Client: The target is a DUF3768 domain-containing protein from Alphaproteobacteria: MSGLWELEHVFDAAHCHQCQGTTKLDWVPSQALQNRRVRALNDRFRTKGLGNGTVTLTQGVQEAGQAFILATIYAVRTFSDFSEDNDPWGEHDFGAVEIDGQKVFWKLDYYDPSLEQGSENPANDALTHRVLTIMLASEY

The starting nanobody, numbered sequentially: QVQLVESGGGLVQAEGSLRLSCLVSGDTFSFATLGWYRQAPGKQREFVARIRGPGETRYADSVRGRFTISKDNSKKTLYLQMGSLQPEDTAVYYCRLVTPESYWGQGTQVTVSS

Consultant: All structures and binding effects here are computed rather than measured, and may be mistaken.

Client: The first step makes Ala32→Pro, Pro54→Met, Leu97→Val and Thr99→Val in the binder. Pro54, in CDR2, meets target Asp109, Tyr111 and Gly118; the others lie against target Tyr140. Does this reduce affinity?

Consultant: Yes, predicted affinity decreases, so the starting design remains the running best. The binder shifts: Pro32 meets target Phe94, Val99 stays on Tyr140, and Met54 and Val97 have no lasting partner. Losing position 54's backbone hydrogen bond to target Gly118 may contribute.

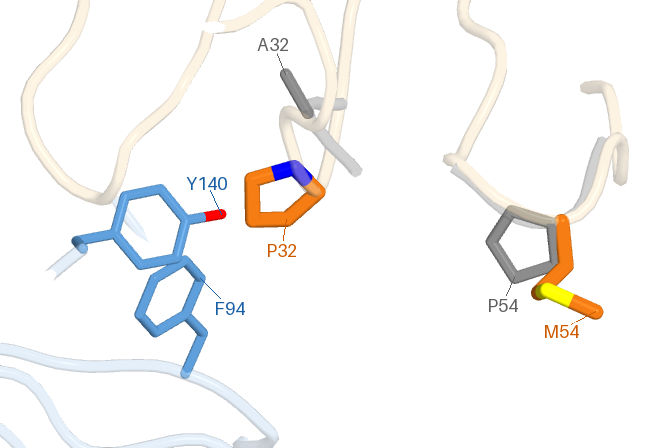
Pro54→Met and Ala32→Pro near target Phe94 and Tyr140, with the old binder laid onto the new pose, old side chains gray, new ones orange and target residues blue. These views use one predicted model apiece and draw its polar contacts as dashes; the text goes by what most predictions agree on, which may be fewer bonds.

Client: Next come Pro54→Asp, Gly55→Ile, Arg96→Lys and Thr99→Arg. Pro54 and Thr99 have the contacts just described; Gly55 grazes target Gly118, and Arg96 grazes target Asp85 and Pro88. Would this hurt the binder's grip?

Consultant: Yes, it is expected to weaken binding. Arg99 forms salt bridges with target Asp87 and Asp93, but the binder moves, Asp54 finds no stable contact, and binder Phe31 loses its backbone bond to target Lys107. The new charge pairs apparently cannot repay those losses.

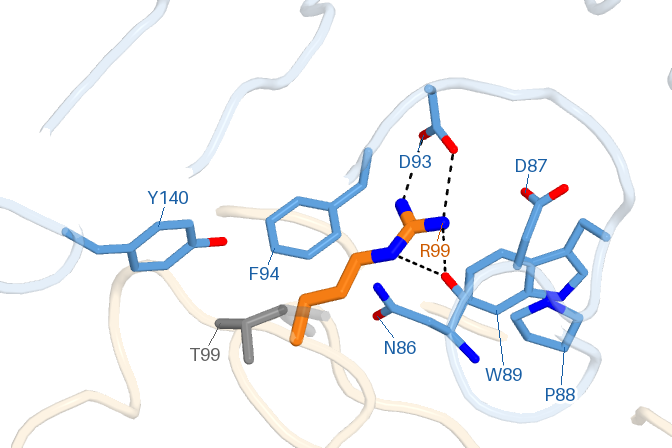
Thr99→Arg with target Asn86, Asp87, Trp89, Asp93 and Phe94.

Client: In CDR3, Val98 bonds through its backbone to target Tyr140, which Thr99 also touches. Is Val98→Gln with Thr99→Ile predicted to improve on the running best?

Consultant: No, they come out roughly equal, and neither change is kept. Gln98 hydrogen-bonds to target Asn86's backbone, and Ile99 settles against target Phe94 and Phe105. Contacts with Tyr140 are lost, so this looks like an even trade.

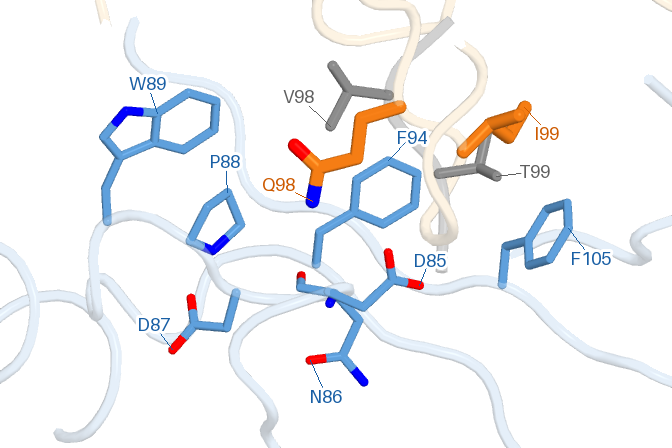
Val98→Gln and Thr99→Ile with target Asn86, Pro88, Phe94 and Phe105.

Client: Gly53 in CDR2 only brushes target Asp109. After Gly53→Phe, does the binder bind more or less avidly?

Consultant: Apparently neither; modelled binding is unchanged, and the running best stands. The ring rests on target Asp109, and binder Arg52 gains a salt bridge there. But Arg52 also nears the like-charged target Lys107, and binder Pro54 loses Asp109, perhaps cancelling the gain.

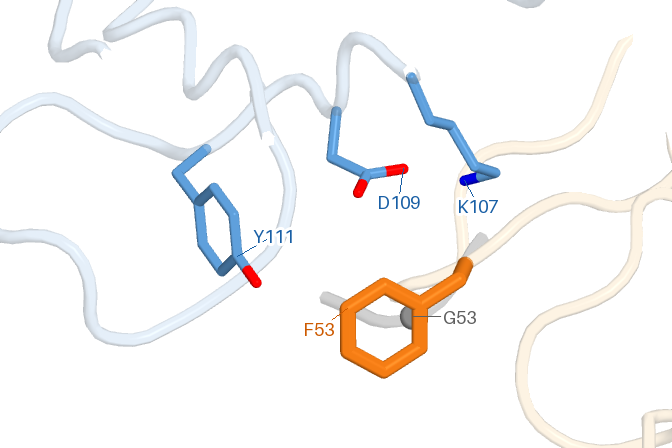
Gly53→Phe with target Lys107, Asp109 and Tyr111.

Client: Now Pro54→Trp, Glu56→Phe, Tyr59→Asn and Thr99→Trp. Besides the familiar contacts of Pro54 and Thr99, Glu56 lies against target Tyr110 and Pro122, and Tyr59 skims target Gln31. Does affinity fall?

Consultant: Yes, predicted affinity falls sharply, and no reliable bound arrangement emerges. So much aromatic bulk may crowd the interface, but no single change can be blamed.

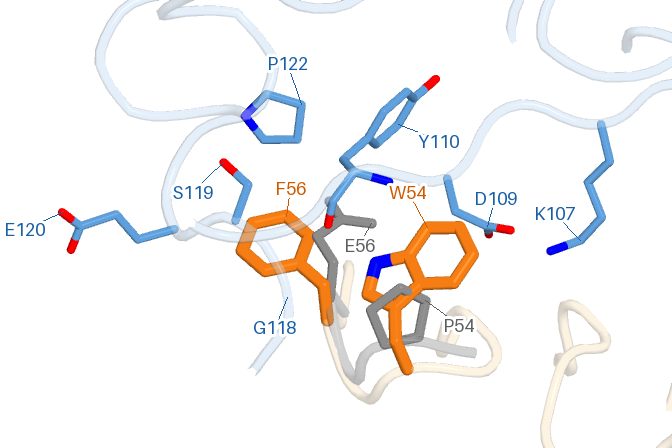
Pro54→Trp and Glu56→Phe laid onto the earlier pose, near target Asp109, Tyr110, Gly118 and Pro122.

Client: Would Pro54→Tyr alone, at the contact with target Asp109, Tyr111 and Gly118, loosen the grip?

Consultant: Yes, computed binding weakens. Tyr54 still touches target Asp109 and even hydrogen-bonds to Tyr111, but the backbone bond to Gly118 disappears, as does binder Arg58's bond to target Asn35. Proline's rigid ring may hold this loop in the shape the target suits.

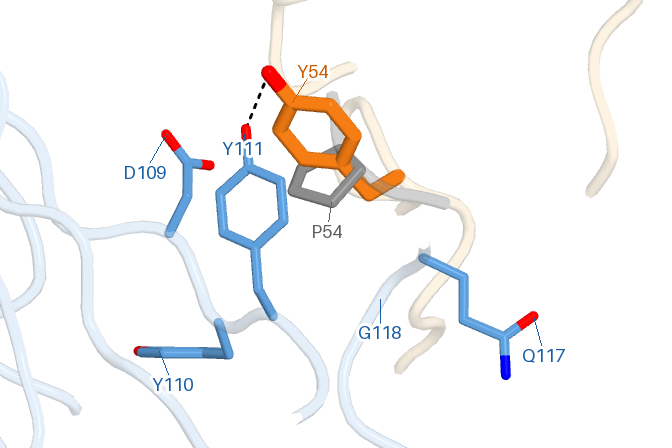
Pro54→Tyr with target Asp109, Tyr111 and Gly118.

Client: Ala32 in CDR1 sits against target Tyr140. Is Ala32→Pro by itself predicted to beat the running best?

Consultant: No, the prediction is a step backward. Pro32 hardly reaches target Tyr140. Binder Phe29 gains contact with target Glu139, but Phe31 loses target Lys107 and Met135 contacts. Proline's restricted backbone probably reshapes CDR1.

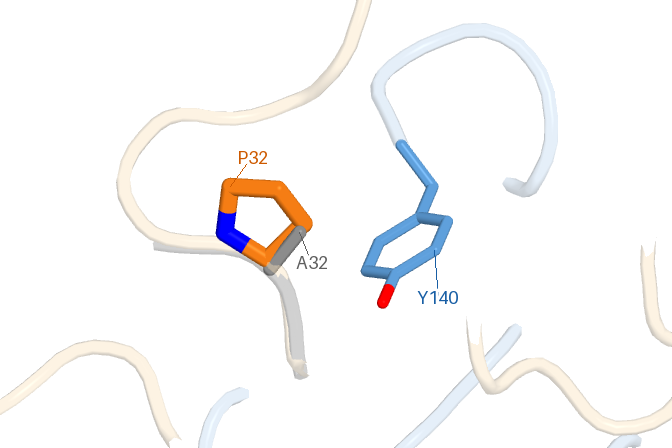
Ala32→Pro beside target Tyr140.

Client: Gly53 brushes target Asp109, and Thr99 touches target Tyr140. After Gly53→Phe with Thr99→Ser, is binding more or less avid?

Consultant: More avid, the prediction suggests, and this becomes the running best. Phe53 rests on target Asp109 as before, while Ser99 only grazes target Phe94, Phe105 and Tyr140. Since Phe53 alone was neutral, serine seems to tip the balance, at least in this pairing. Its faint contacts do not explain why.

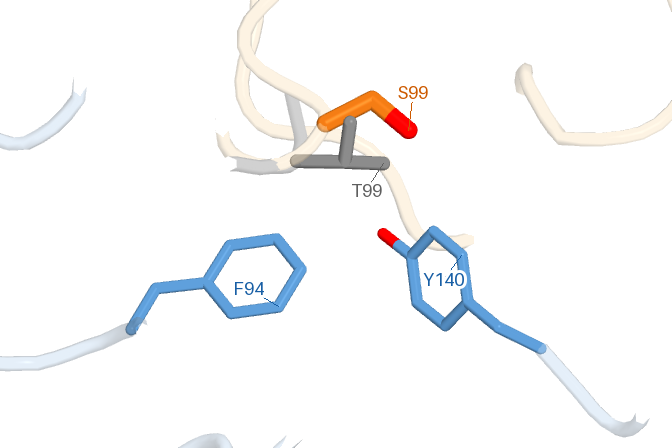
Thr99→Ser with target Phe94 and Tyr140.

Client: The next step is Arg52→His, Phe53→Met, Arg96→Leu and Pro100→Val. Arg52 pairs with target Glu91, Asp93 and Asp109, close to Lys107, and Phe53 touches Asp109. Arg96 now pairs with target Glu84, and Pro100 covers target Phe94, Gly95 and Phe105. Does this lower affinity?

Consultant: No, predicted affinity rises, and all four changes carry forward. In a shifted pose, His52 hydrogen-bonds to target Asp93, Asp109 and the Leu108 backbone, probably sparing the repulsion from Lys107. Met53 spreads over target Asp109, Tyr110 and Tyr111, Leu96 meets Trp89, and Val100 meets Phe94 and Phe105. Nonpolar side chains plausibly suit those rings, though this step cannot divide the credit.

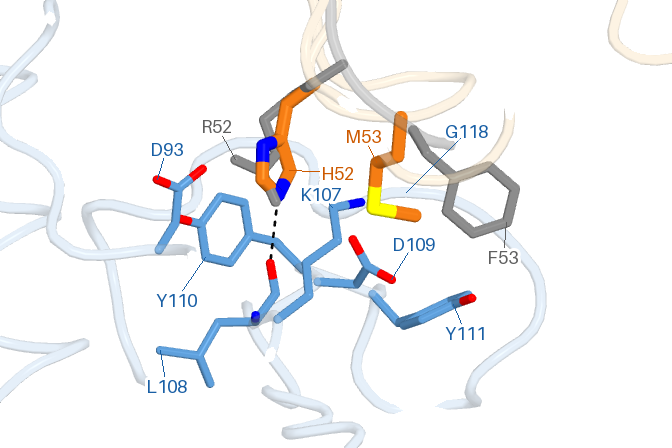
Arg52→His and Phe53→Met with target Asp93, Lys107, Leu108, Asp109, Tyr110 and Tyr111.

Client: Val100 lies on target Phe94 and Phe105. Would reverting it, Val100→Pro, hurt the grip?

Consultant: Yes, modelled binding weakens, so valine stays. Proline touches both rings and target Gly95, but binder Phe31 loses target Phe105, and binder Arg50 loses its bond to target Asn35. Valine thus helps in this setting, perhaps by letting the other loops seat better.

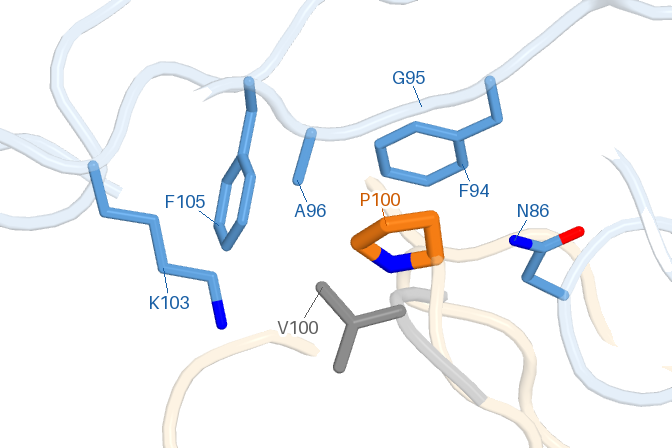
Val100→Pro with target Phe94, Gly95 and Phe105.

Client: Val98 now touches target Asn86, Pro88 and Trp89. Is Val98→Pro predicted to be an improvement?

Consultant: Yes, a large predicted improvement, giving a new running best. Pro98 nestles against target Pro88, Trp89 and Phe94, with a backbone hydrogen bond to Tyr140. Binder Thr33 also gains bonds to target Trp89 and Lys107. Proline likely fits among these rings while stiffening CDR3 in a useful shape.

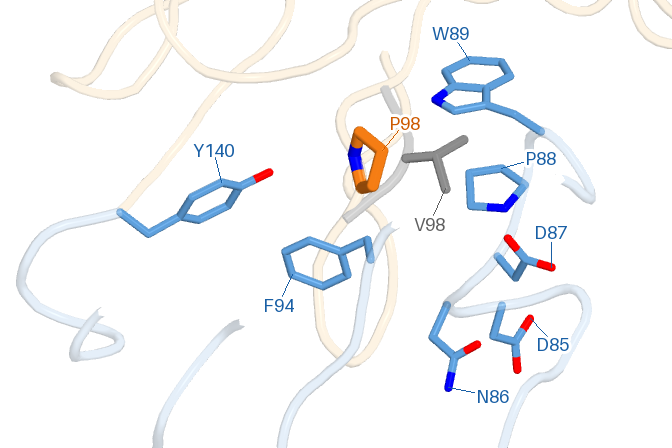
Val98→Pro with target Pro88, Trp89, Phe94 and Tyr140.

Client: Arg50 in CDR2 leans on target Trp89 and forms a salt bridge with Glu91. After Arg50→Glu, is binding more or less avid?

Consultant: Far less avid, by the prediction, with no dependable docking. The change removes the salt bridge and would put a negative charge beside target Glu91, a likely repulsion.

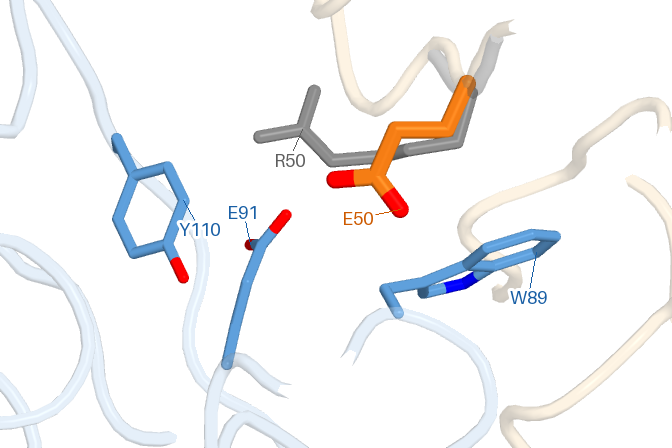
Arg50→Glu laid onto the earlier pose, near target Trp89, Glu91 and Tyr110.

Client: Glu56 lies along target Gly118, Ser119 and Pro122, and Val100 rests on target Phe105. Does Glu56→Thr with Val100→Lys reduce affinity?

Consultant: Yes, computed affinity drops steeply. Thr56 hydrogen-bonds to the backbone of target Tyr110 and Ser119, and Lys100 touches Ala96 and Phe105. However, binder Thr33 and Arg58 lose bonds to target Trp89, and binder His52 loses its bond to Asp109. A charge may suit that nonpolar patch poorly, but either change could be responsible.

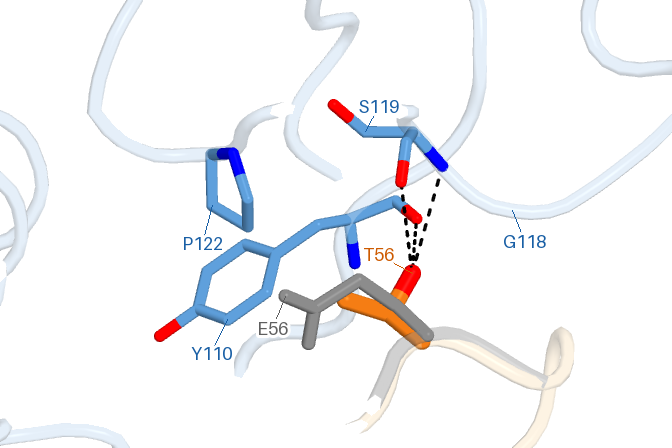
Glu56→Thr with target Tyr110, Gly118, Ser119 and Pro122.

Client: Thr28 in CDR1 now makes only glancing contact with target Tyr140. Would Thr28→Ile hurt the grip?

Consultant: Yes, binding is expected to weaken greatly, and the binder cannot be placed reliably. So light a contact does not explain that; an effect on the loop's shape is only a guess.

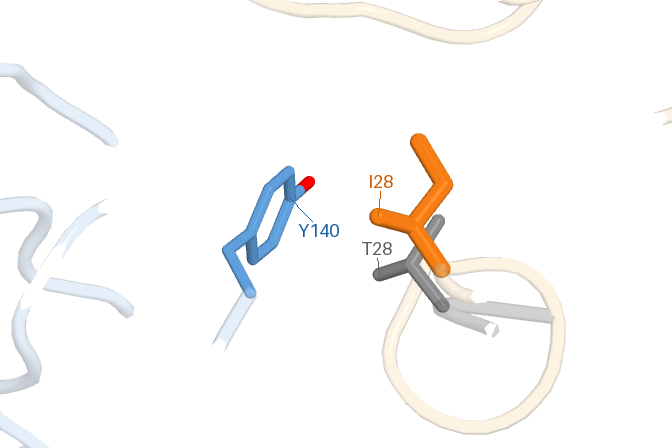
Thr28→Ile near target Tyr140.

Client: Back at Arg50, which meets target Trp89 and Glu91, is Arg50→Trp predicted to improve on the running best?

Consultant: No, it is a large predicted step backward, without a trustworthy complex. Tryptophan is uncharged, so repulsion cannot be the whole story at this position. Like glutamate, it gives up the salt bridge to target Glu91, the likely common cause.

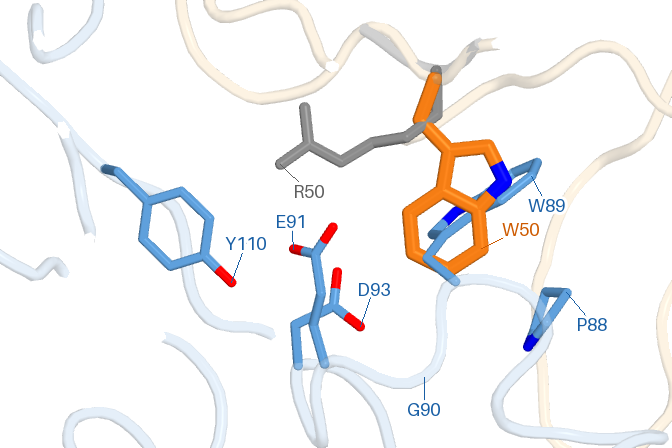
Arg50→Trp laid onto the earlier pose, near target Trp89, Glu91 and Asp93.

Client: Now Gly35→Glu, Glu56→Asn, Leu96→Met and Ser99→Thr. Gly35 skims target Trp89, Glu56 follows the target's Gly118 loop, Leu96 touches target Pro88 and Trp89, and Ser99 grazes target Asp85, Asn86, Phe94 and Phe105. More or less avid?

Consultant: Much less avid in the model, which offers no convincing bound structure. Glutamate may not fit where glycine sat beside target Trp89, but the changes cannot be separated.

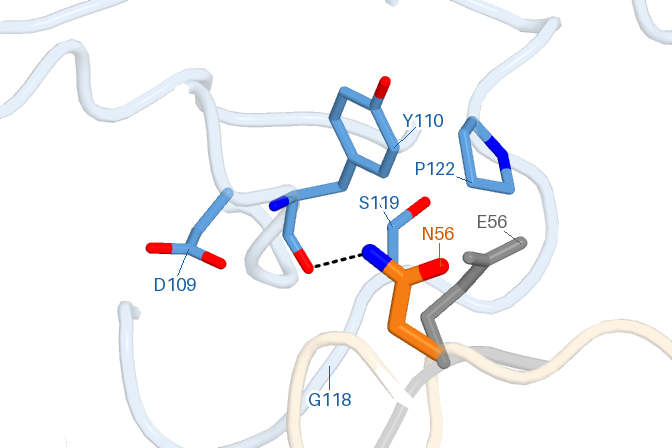
Glu56→Asn with target Tyr110, Gly118, Ser119 and Pro122.

Client: Arg50→Tyr comes with Ser99→Glu. Arg50 engages target Trp89 and Glu91, while Ser99 has only those light contacts. Does affinity decrease?

Consultant: Yes, predicted affinity decreases greatly, and the binding position is again unresolved. That fits the other replacements of Arg50, though Glu99 might also sit badly near target Asp85 and the phenylalanines.

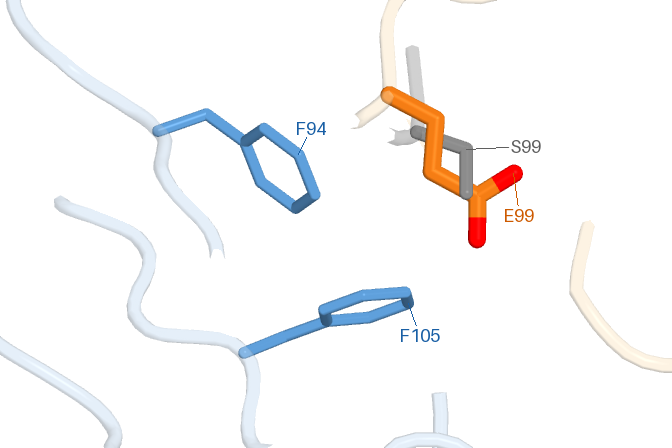
Ser99→Glu near target Phe94 and Phe105.

Client: Arg58 in CDR2 touches target Gln31, hydrogen-bonds to Asn35 and the Trp89 backbone, and pairs with Glu91. Would Arg58→Phe hurt the grip?

Consultant: Yes, modelled binding weakens. Phe58 finds target Gln34, Tyr110 and Pro122, but cannot supply arginine's polar bonds. Binder His52 also loses its bonds to target Asp93, Leu108 and Asp109, suggesting that Arg58 supports a wider network.

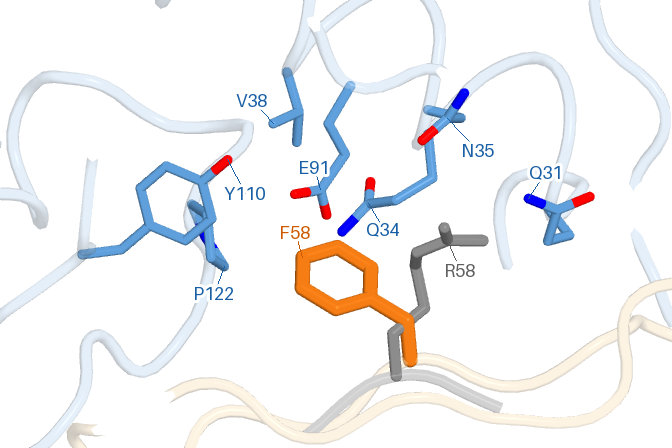
Arg58→Phe with target Gln31, Gln34, Asn35, Glu91, Tyr110 and Pro122.

Client: Which design comes out best overall?

Consultant: The one from the Val98→Pro step, predicted to bind far better than the start. It carries Arg52→His, Gly53→Met, Arg96→Leu, Val98→Pro, Thr99→Ser and Pro100→Val: QVQLVESGGGLVQAEGSLRLSCLVSGDTFSFATLGWYRQAPGKQREFVARIHMPGETRYADSVRGRFTISKDNSKKTLYLQMGSLQPEDTAVYYCLLPSVESYWGQGTQVTVSS

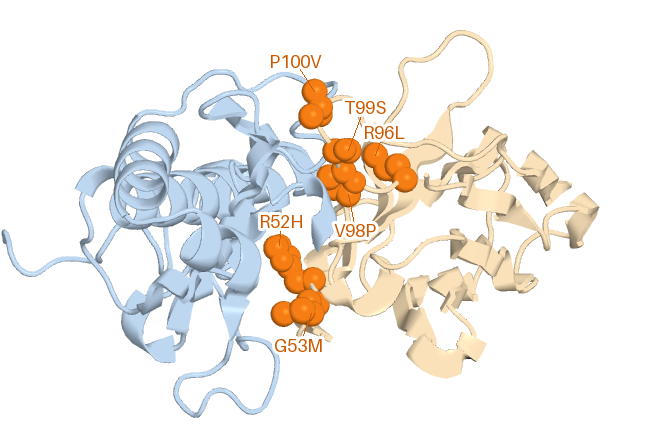
The final complex, with the target pale blue, the binder pale orange and side chains that differ from the start as orange spheres.

Client: What does this target want from a binder?

Consultant: The predictions favor positive and hydrogen-bonding side chains against its acidic patch: binder Arg50 and Arg58 for target Glu91, and His52 for Asp93 and Asp109. Nearby, they favor Pro54 against target Gly118, with Met53 on Tyr111. In CDR3 they favor modest nonpolar side chains against the target's rings: Pro98 above all, among Pro88, Trp89 and Phe94, then Val100 on Phe105, with Leu96 on Trp89 and a small serine at 99. The evidence for binder His52, Met53 and Leu96 comes only as a group. In CDR1, Phe31 and Thr33 hold target Lys107, and Ala32 rests on Tyr140.

The predictions disfavor replacing either arginine or Pro54, proline at binder position 32 or 100, and isoleucine at 28. A new local contact is seldom expected to pay when it costs established hydrogen bonds elsewhere.